Mutating a minibinder against a pyridoxamine 5'-phosphate oxidase domain protein

The target is a pyridoxamine 5'-phosphate oxidase N-terminal domain-containing protein from the Terrabacteria group.

Target sequence: MSQMDGGTTSDTFSALAAEPYLSLTTYRRNGTPVPTPVWAAPSGGHLLVWTGAESGKVKRLRHTPVATVAPCDRGGSLLGEPVAAHARIMRRDENPALNTAMKAKYGWQFRISALGAAIGRVIGIARPGQIGLEITLEA

Starting binder: SIKKIILIILFIIIENIIYYIYYNKYKKYDDDDDPNNPPGEPSPLEGLQIFLFILFDDFKELYKKID

Computed backbone of the complex, before any changes:
């Protein structure tokens, strides 16, 4: 087993981690793929995604962790090859690591979005909370 | 600048109004496994999140242009 496999995975990870948007594809129970654009930030060899806790992608990942990620534009149009992955729904106590990674990559974009979400929850707009997804690329 | 601060406040207000309307309208009808959903299309609430991505990028470009 050569460093090419490990290097290819590392190169693939680095390329995906540098993209401002990734298309995260998750699957319905009937197997239908549903691609959605996400912010994804690198942390500890994983890609962390900050998303709504009641979103479709989170519901889909509850019954299967199977996923793909691909580079995309902000509207979700693919810019590169899909890479096989799996996603784990992060626990609430992992939010500090999620927030740190998101701030490091997206800076004020993340802070504004997080502030908007926090304000909505506090003032009684029925806005669901945010949750993290930990994306691990398949070797 | 004061113009940039006002723009951020307006964006947050508009985003929350849009989210409030959509979330309350669709939260109990947002069935991901509905066979009538078009193939490869996100659920209505998930589609809202995608729309807000696009809106935020437009806001970002406007923010850069304000002197």

All structures and effects on binding here are computed rather than measured, so they may be mistaken.

1. We begin with E46N+Y63Q. In the binder's second helix, Glu46 forms salt bridges with target Lys57 and Arg60, and Tyr63 rests on target Trp108. The pair is predicted to impair binding. No reliable pose emerges; losing the charge at 46 is a plausible cause, though Y63Q could contribute.

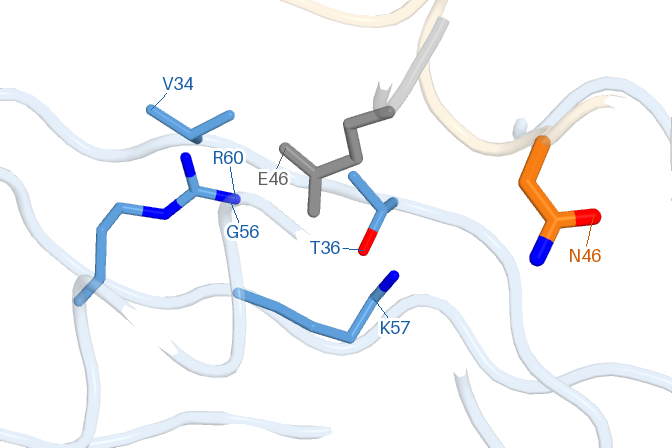
E46N overlaid on the earlier pose, with the old side chain gray, the new one orange, and target Thr36, Lys57 and Arg60 blue. In every panel, a dashed line is a polar contact in that particular model; the text counts only contacts that most of the models share.

2. Next comes N16F+Y63W. Asn16, in the binder's first helix, hydrogen-bonds to target Arg127 and the Gly116 backbone, while Tyr63 touches target Trp108. Predicted affinity decreases. The binder's placement is uncertain, but phenylalanine cannot make those hydrogen bonds, which may matter.

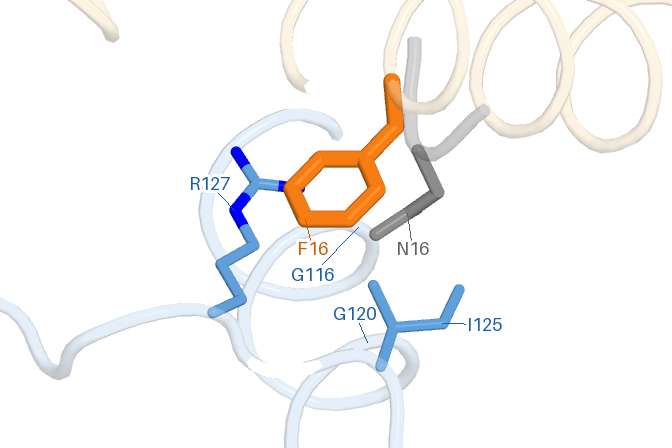
N16F overlaid on the earlier pose, near target Gly116, Ile125 and Arg127.

3. Y19D+N37W changes a first-helix tyrosine lying against target Arg127 and a loop asparagine grazing target Arg28. The modelled interaction gets weaker. With no dependable pose, we can only suspect that an acid near the arginine does not replace the ring's packing.

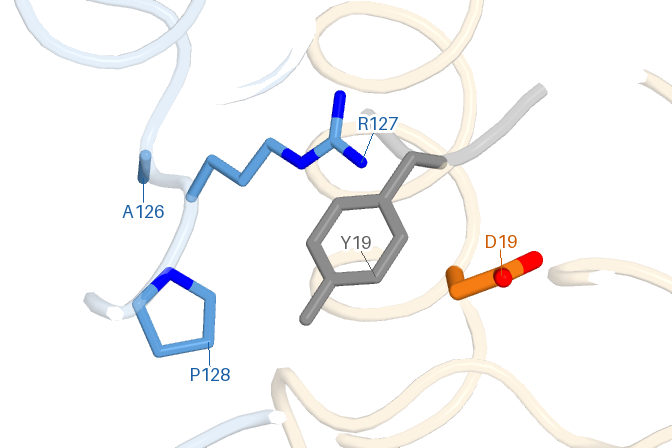
Y19D overlaid on the earlier pose, beside target Arg127 and Pro128.

4. In Y20W+P39F+P42V+D57T, both loop prolines have only marginal contacts. Tyr20 touches target Ile125, and Asp57 bonds to target Tyr21 and Arg74. This candidate is predicted to destabilize the complex. Its geometry is unresolved, but the loss of Asp57's salt bridge is one possible cause.

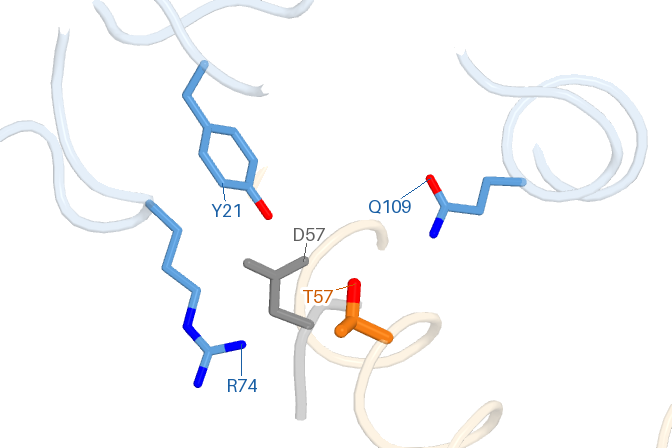
D57T with target Tyr21, Arg74 and Gln109.

5. Now consider S1N+E15Y+E41P+D58E. Ser1 has no steady partner, Glu15 pairs with target Arg127, the Glu41 backbone bonds to target Arg28, and Asp58 skims target Arg74. The set is predicted to be deleterious. No trustworthy contacts are available to show why.

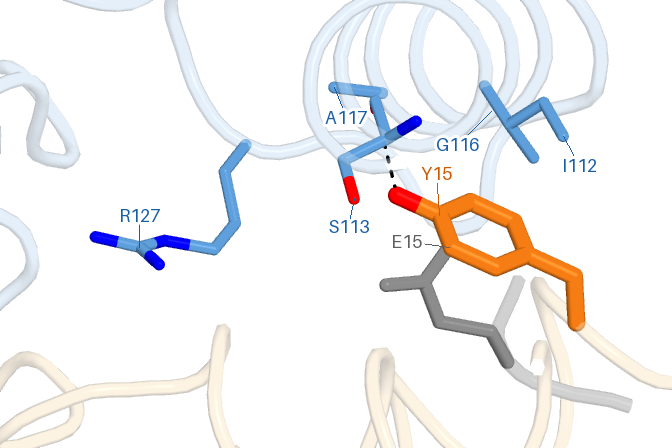
E15Y with target Ser113, Gly116 and Arg127.

6. N16Y+P38W+Q49L+F56Y replaces the hydrogen-bonding Asn16, the lightly engaged Pro38 and Gln49, and Phe56, which sits against target Trp39 and Gln109. Predicted affinity falls. The binder finds no clear position; removing the amides at 16 and 49 may be part of the reason.

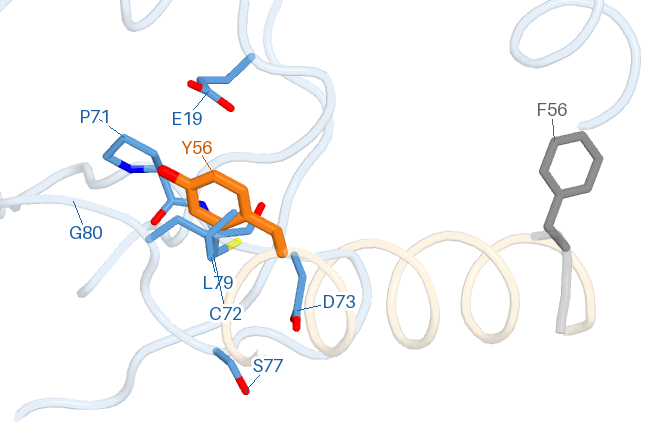
F56Y overlaid on the earlier pose, with target Pro71, Cys72 and Asp73.

7. With D32E+G40W+E46Y+D58W, we change Asp32, paired with target Arg28 and Arg60, and Glu46, paired with target Lys57 and Arg60. Gly40 and Asp58 hardly reach the target. The modelled interaction weakens. The pose is uncertain, though tyrosine at 46 would leave that basic patch short of an acid.

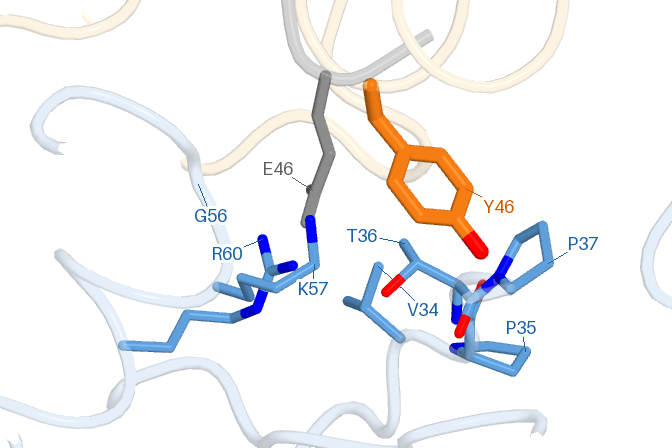
E46Y overlaid on the earlier pose, near target Thr36, Lys57 and Arg60.

8. E46D alone shortens the acid facing target Lys57 and Arg60 by one carbon. It is predicted to improve binding and becomes the running best. Asp46 keeps both salt bridges and the hydrogen bond to the target's Lys57 backbone, and adds one to the Gly56 backbone. The shorter side chain probably seats its carboxylate more snugly there. Nearby, binder Asp31 takes over from Asp32 in pairing with target Arg28.

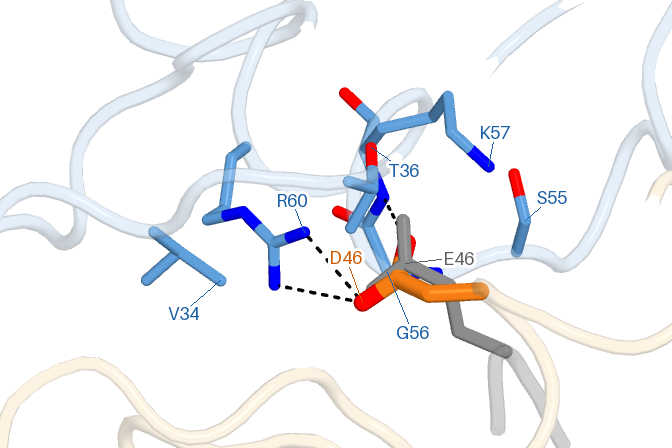
E46D with target Gly56, Lys57 and Arg60.

9. On that background we try Y20F+Y23F+G40D+D58Q. Tyr20 touches target Ile125, Tyr23 lies against target Glu54, Ala126 and Pro128, Gly40 brushes the surface, and Asp58 now pairs with target Arg74. Predicted affinity decreases sharply. Without a credible pose, we cannot separate the missing hydroxyls from the altered charges.

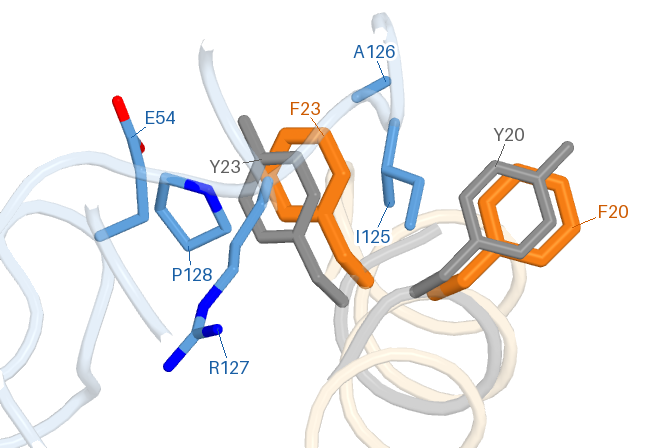
Y20F+Y23F with target Glu54, Ile125, Ala126 and Pro128.

10. Q49L changes a second-helix glutamine that now touches target Trp50 and hydrogen-bonds to target Gln130. This single mutation is predicted to be strongly deleterious. No settled pose results, but leucine's side chain cannot hydrogen-bond, which suggests that this site needs a polar group.

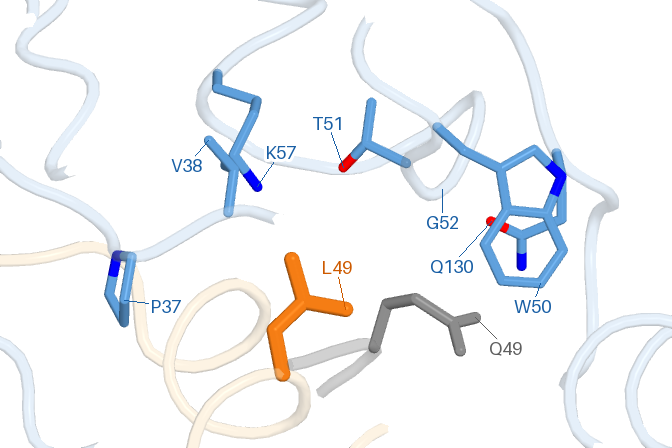
Q49L with target Trp50, Thr51 and Gln130.

11. Y23K puts lysine in place of the first-helix ring resting on target Glu54, Ala126 and Pro128. The modelled interaction gets much weaker. The new contacts are uncertain; any attraction to Glu54 apparently fails to make up for the ring's broad packing surface.

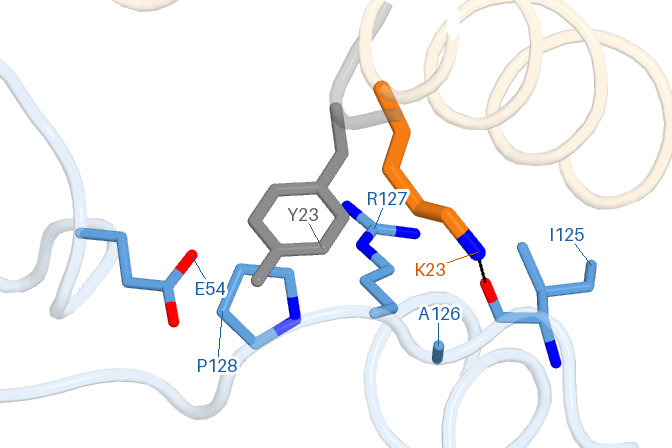
Y23K with target Glu54, Ala126 and Pro128.

12. The next candidate is D31P+L48V+Q49E+L52N. Loop residue Asp31 pairs with target Arg28 and Arg60, Gln49 meets target Trp50 and Gln130, and neither leucine has a steady contact. The combination is predicted to stabilize the complex, and all four mutations carry forward. Glu49 hydrogen-bonds to target Thr51 and the Gly52 backbone and forms a salt bridge with target Lys57. Pro31 only grazes target Arg28, which pairs with binder Asp32 again, while Val48 and Asn52 stay unengaged. Glu49 offers an appealing explanation, although its effect is not isolated.

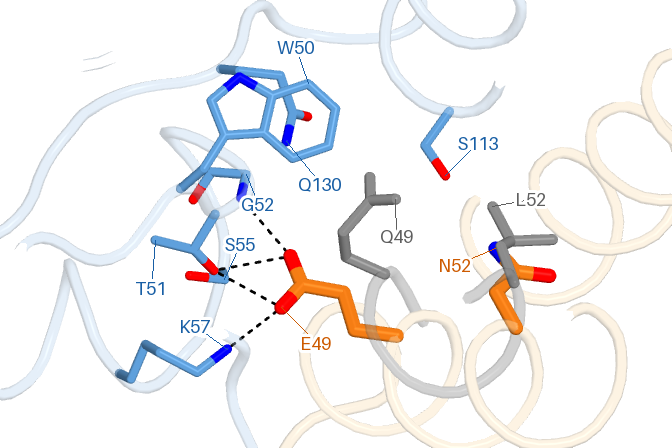
Q49E+L52N with target Thr51, Gly52 and Lys57.

13. N16D+Y23F+D46S+D57G alters Asn16 at target Gly116 and Arg127, Tyr23 at target Ala126, Asp46 at target Lys57 and Arg60, and Asp57 at target Tyr21 and Arg74. It is predicted to impair binding severely. There is no reliable pose, and removing two salt-bridging acids together is a likely contributor.

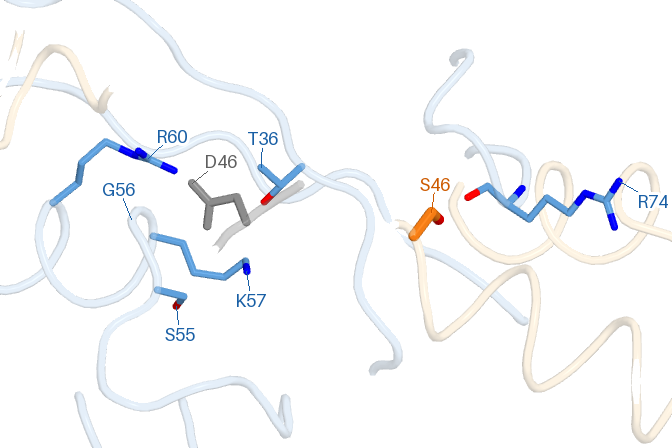
D46S overlaid on the earlier pose, near target Gly56, Lys57 and Arg60.

14. Take F11H+P31V+I54V+K60V. Phe11, Ile54 and Lys60 lie against target Ile112, Arg74 and Gln109 respectively, and Pro31 skims target Arg28. Predicted affinity drops steeply. His11 scarcely reaches Ile112, Val31 loses contact, Val54 stays on Arg74, and Val60 shifts to target Trp108. Binder Phe59 also leaves Ile112, so poorer hydrophobic cover of that target residue may be to blame.

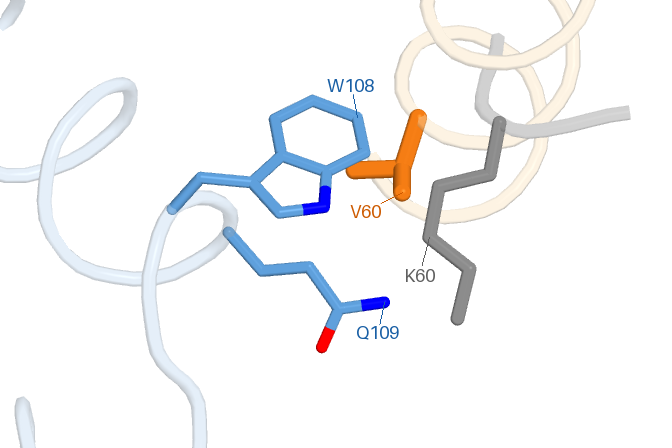
K60V with target Trp108 and Gln109.

15. D32E+F56M lengthens the loop acid paired with target Arg28 and Arg60, and replaces the ring on target Gln109 and Ile112. The modelled interaction gets stronger, giving a new running best. Glu32 keeps both salt bridges and extends its packing to target Arg28, Gly56 and Lys59, while Met56 retains the ring's partners. The longer acid may fit this patch better, but either mutation could be responsible. In candidate 7, the accompanying mutations may have masked any benefit from D32E.

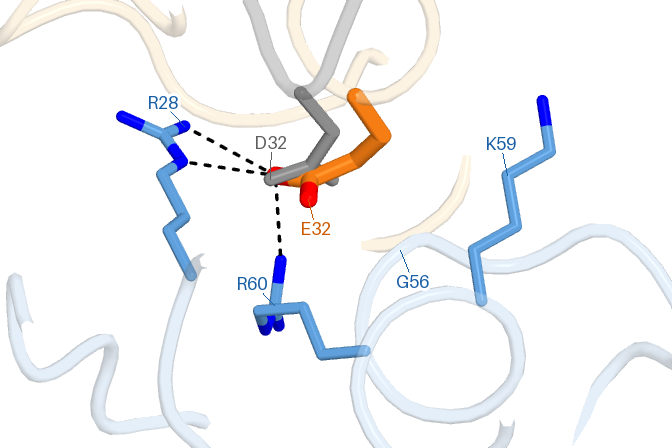
D32E with target Arg28, Gly56, Lys59 and Arg60.

16. F11Y+Y23K changes two first-helix rings: Phe11 on target Ile112, and Tyr23 on target Ala126 and Pro128. The pair is predicted to destabilize the complex greatly. Tyr11 still touches Ile112, whereas Lys23 keeps a hydrogen bond to the Ala126 backbone but loses the packing. Together with candidate 11, this points to the missing ring at 23.

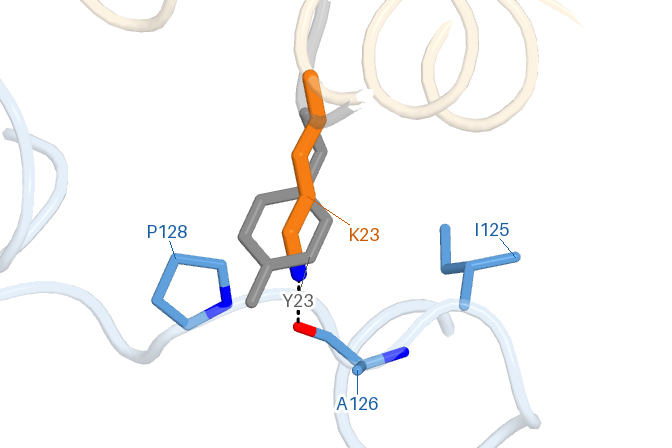
Y23K with target Ile125, Ala126 and Pro128.

17. In F11Y+E15S+G47E+D58F, Phe11 starts on target Ile112, Glu15 and Asp58 pair with target Arg127 and Arg74, and Gly47 has no steady partner. Predicted affinity increases, and all four mutations join the running best. Tyr11 keeps its packing and adds a hydrogen bond to target Ser113. Ser15 only brushes Arg127, and Glu47 and Phe58 make no lasting contact. The new hydroxyl may help, though it cannot take sole credit, and the two lost salt bridges seem dispensable here.

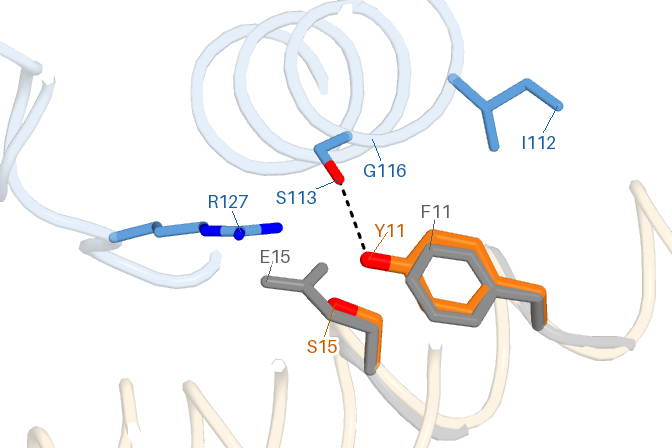
F11Y+E15S with target Ile112, Ser113 and Arg127.

18. D46E restores the longer acid where Asp46 engages target Gly56, Lys57 and Arg60. The mutation is predicted to be deleterious. Glu46 keeps those partners, but binder Tyr26, Glu32 and Leu45 lose packing against target Glu54, Arg28 and Ser55 respectively. Despite new contacts from binder Pro42 and Ser43, the extra carbon probably disturbs the surrounding fit, in agreement with candidate 8.

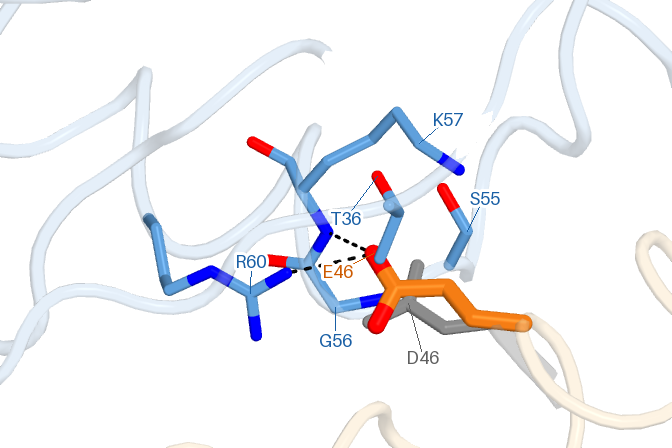
D46E with target Ser55, Gly56, Lys57 and Arg60.

19. I12T puts a smaller, polar residue in the first helix, where Ile12 meets target Leu115, Gly116 and Ile119. The change is predicted to be about neutral, and the running best keeps Ile12. Thr12 touches only Ile119, while binder Tyr11 and Met56 gain packing against target Ser113 and Trp39, perhaps offsetting the loss.

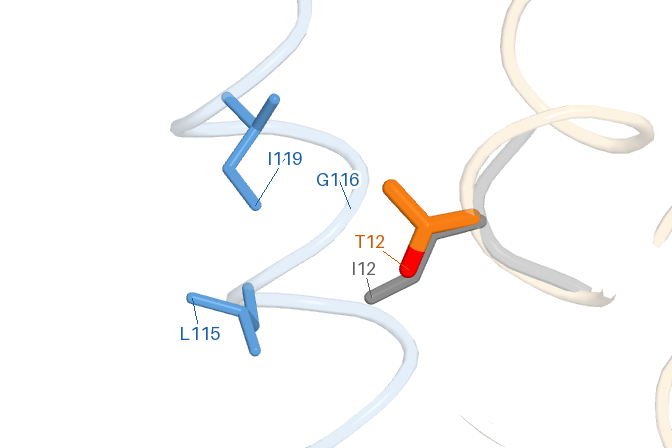
I12T with target Leu115, Gly116 and Ile119.

The best design overall is candidate 17, which carries F11Y+E15S+D31P+D32E+E46D+G47E+L48V+Q49E+L52N+F56M+D58F. It is predicted to bind far better than the starting binder, and its interface is modelled with confidence.

Final binder: SIKKIILIILYIIISNIIYYIYYNKYKKYDPEDDPNNPPGEPSPLDEVEIFNFILMDFFKELYKKID

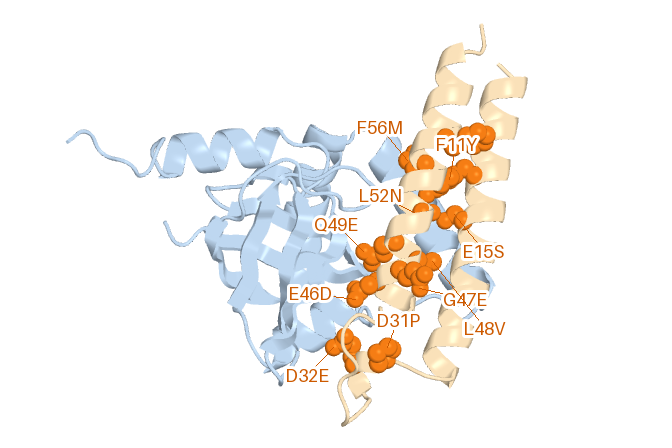
The whole final complex, with the target pale blue, the binder pale orange, and side chains that differ from the start as orange spheres.

So what does this target want? The predictions favor acids facing its basic patch of Arg28, Lys57, Lys59 and Arg60. Length matters as well as charge: at binder position 46, aspartate is preferred to glutamate in both directions of exchange. Glutamate suits binder positions 32 and 49, although each arrives with other mutations. Further along the second helix, the favored design keeps Phe53 against target Pro37, Val38 and Trp39, and Asp57 bonded to target Tyr21 and Arg74.

On the binder's first helix, the predictions favor packing combined with hydrogen bonds: tyrosine at 11 for target Ile112 and Ser113, asparagine at 16 for target Gly116 and Arg127, and tyrosine at 23 for target Ala126 and Pro128. Binder position 12 tolerates threonine, and 15 and 58 need not be acidic. The clearest things to avoid are leucine at 49 and lysine at 23, each predicted to be very costly alone. Removing the acid at 46 or 57, or replacing Asn16, also looks unfavorable, though that evidence comes only from combined mutations.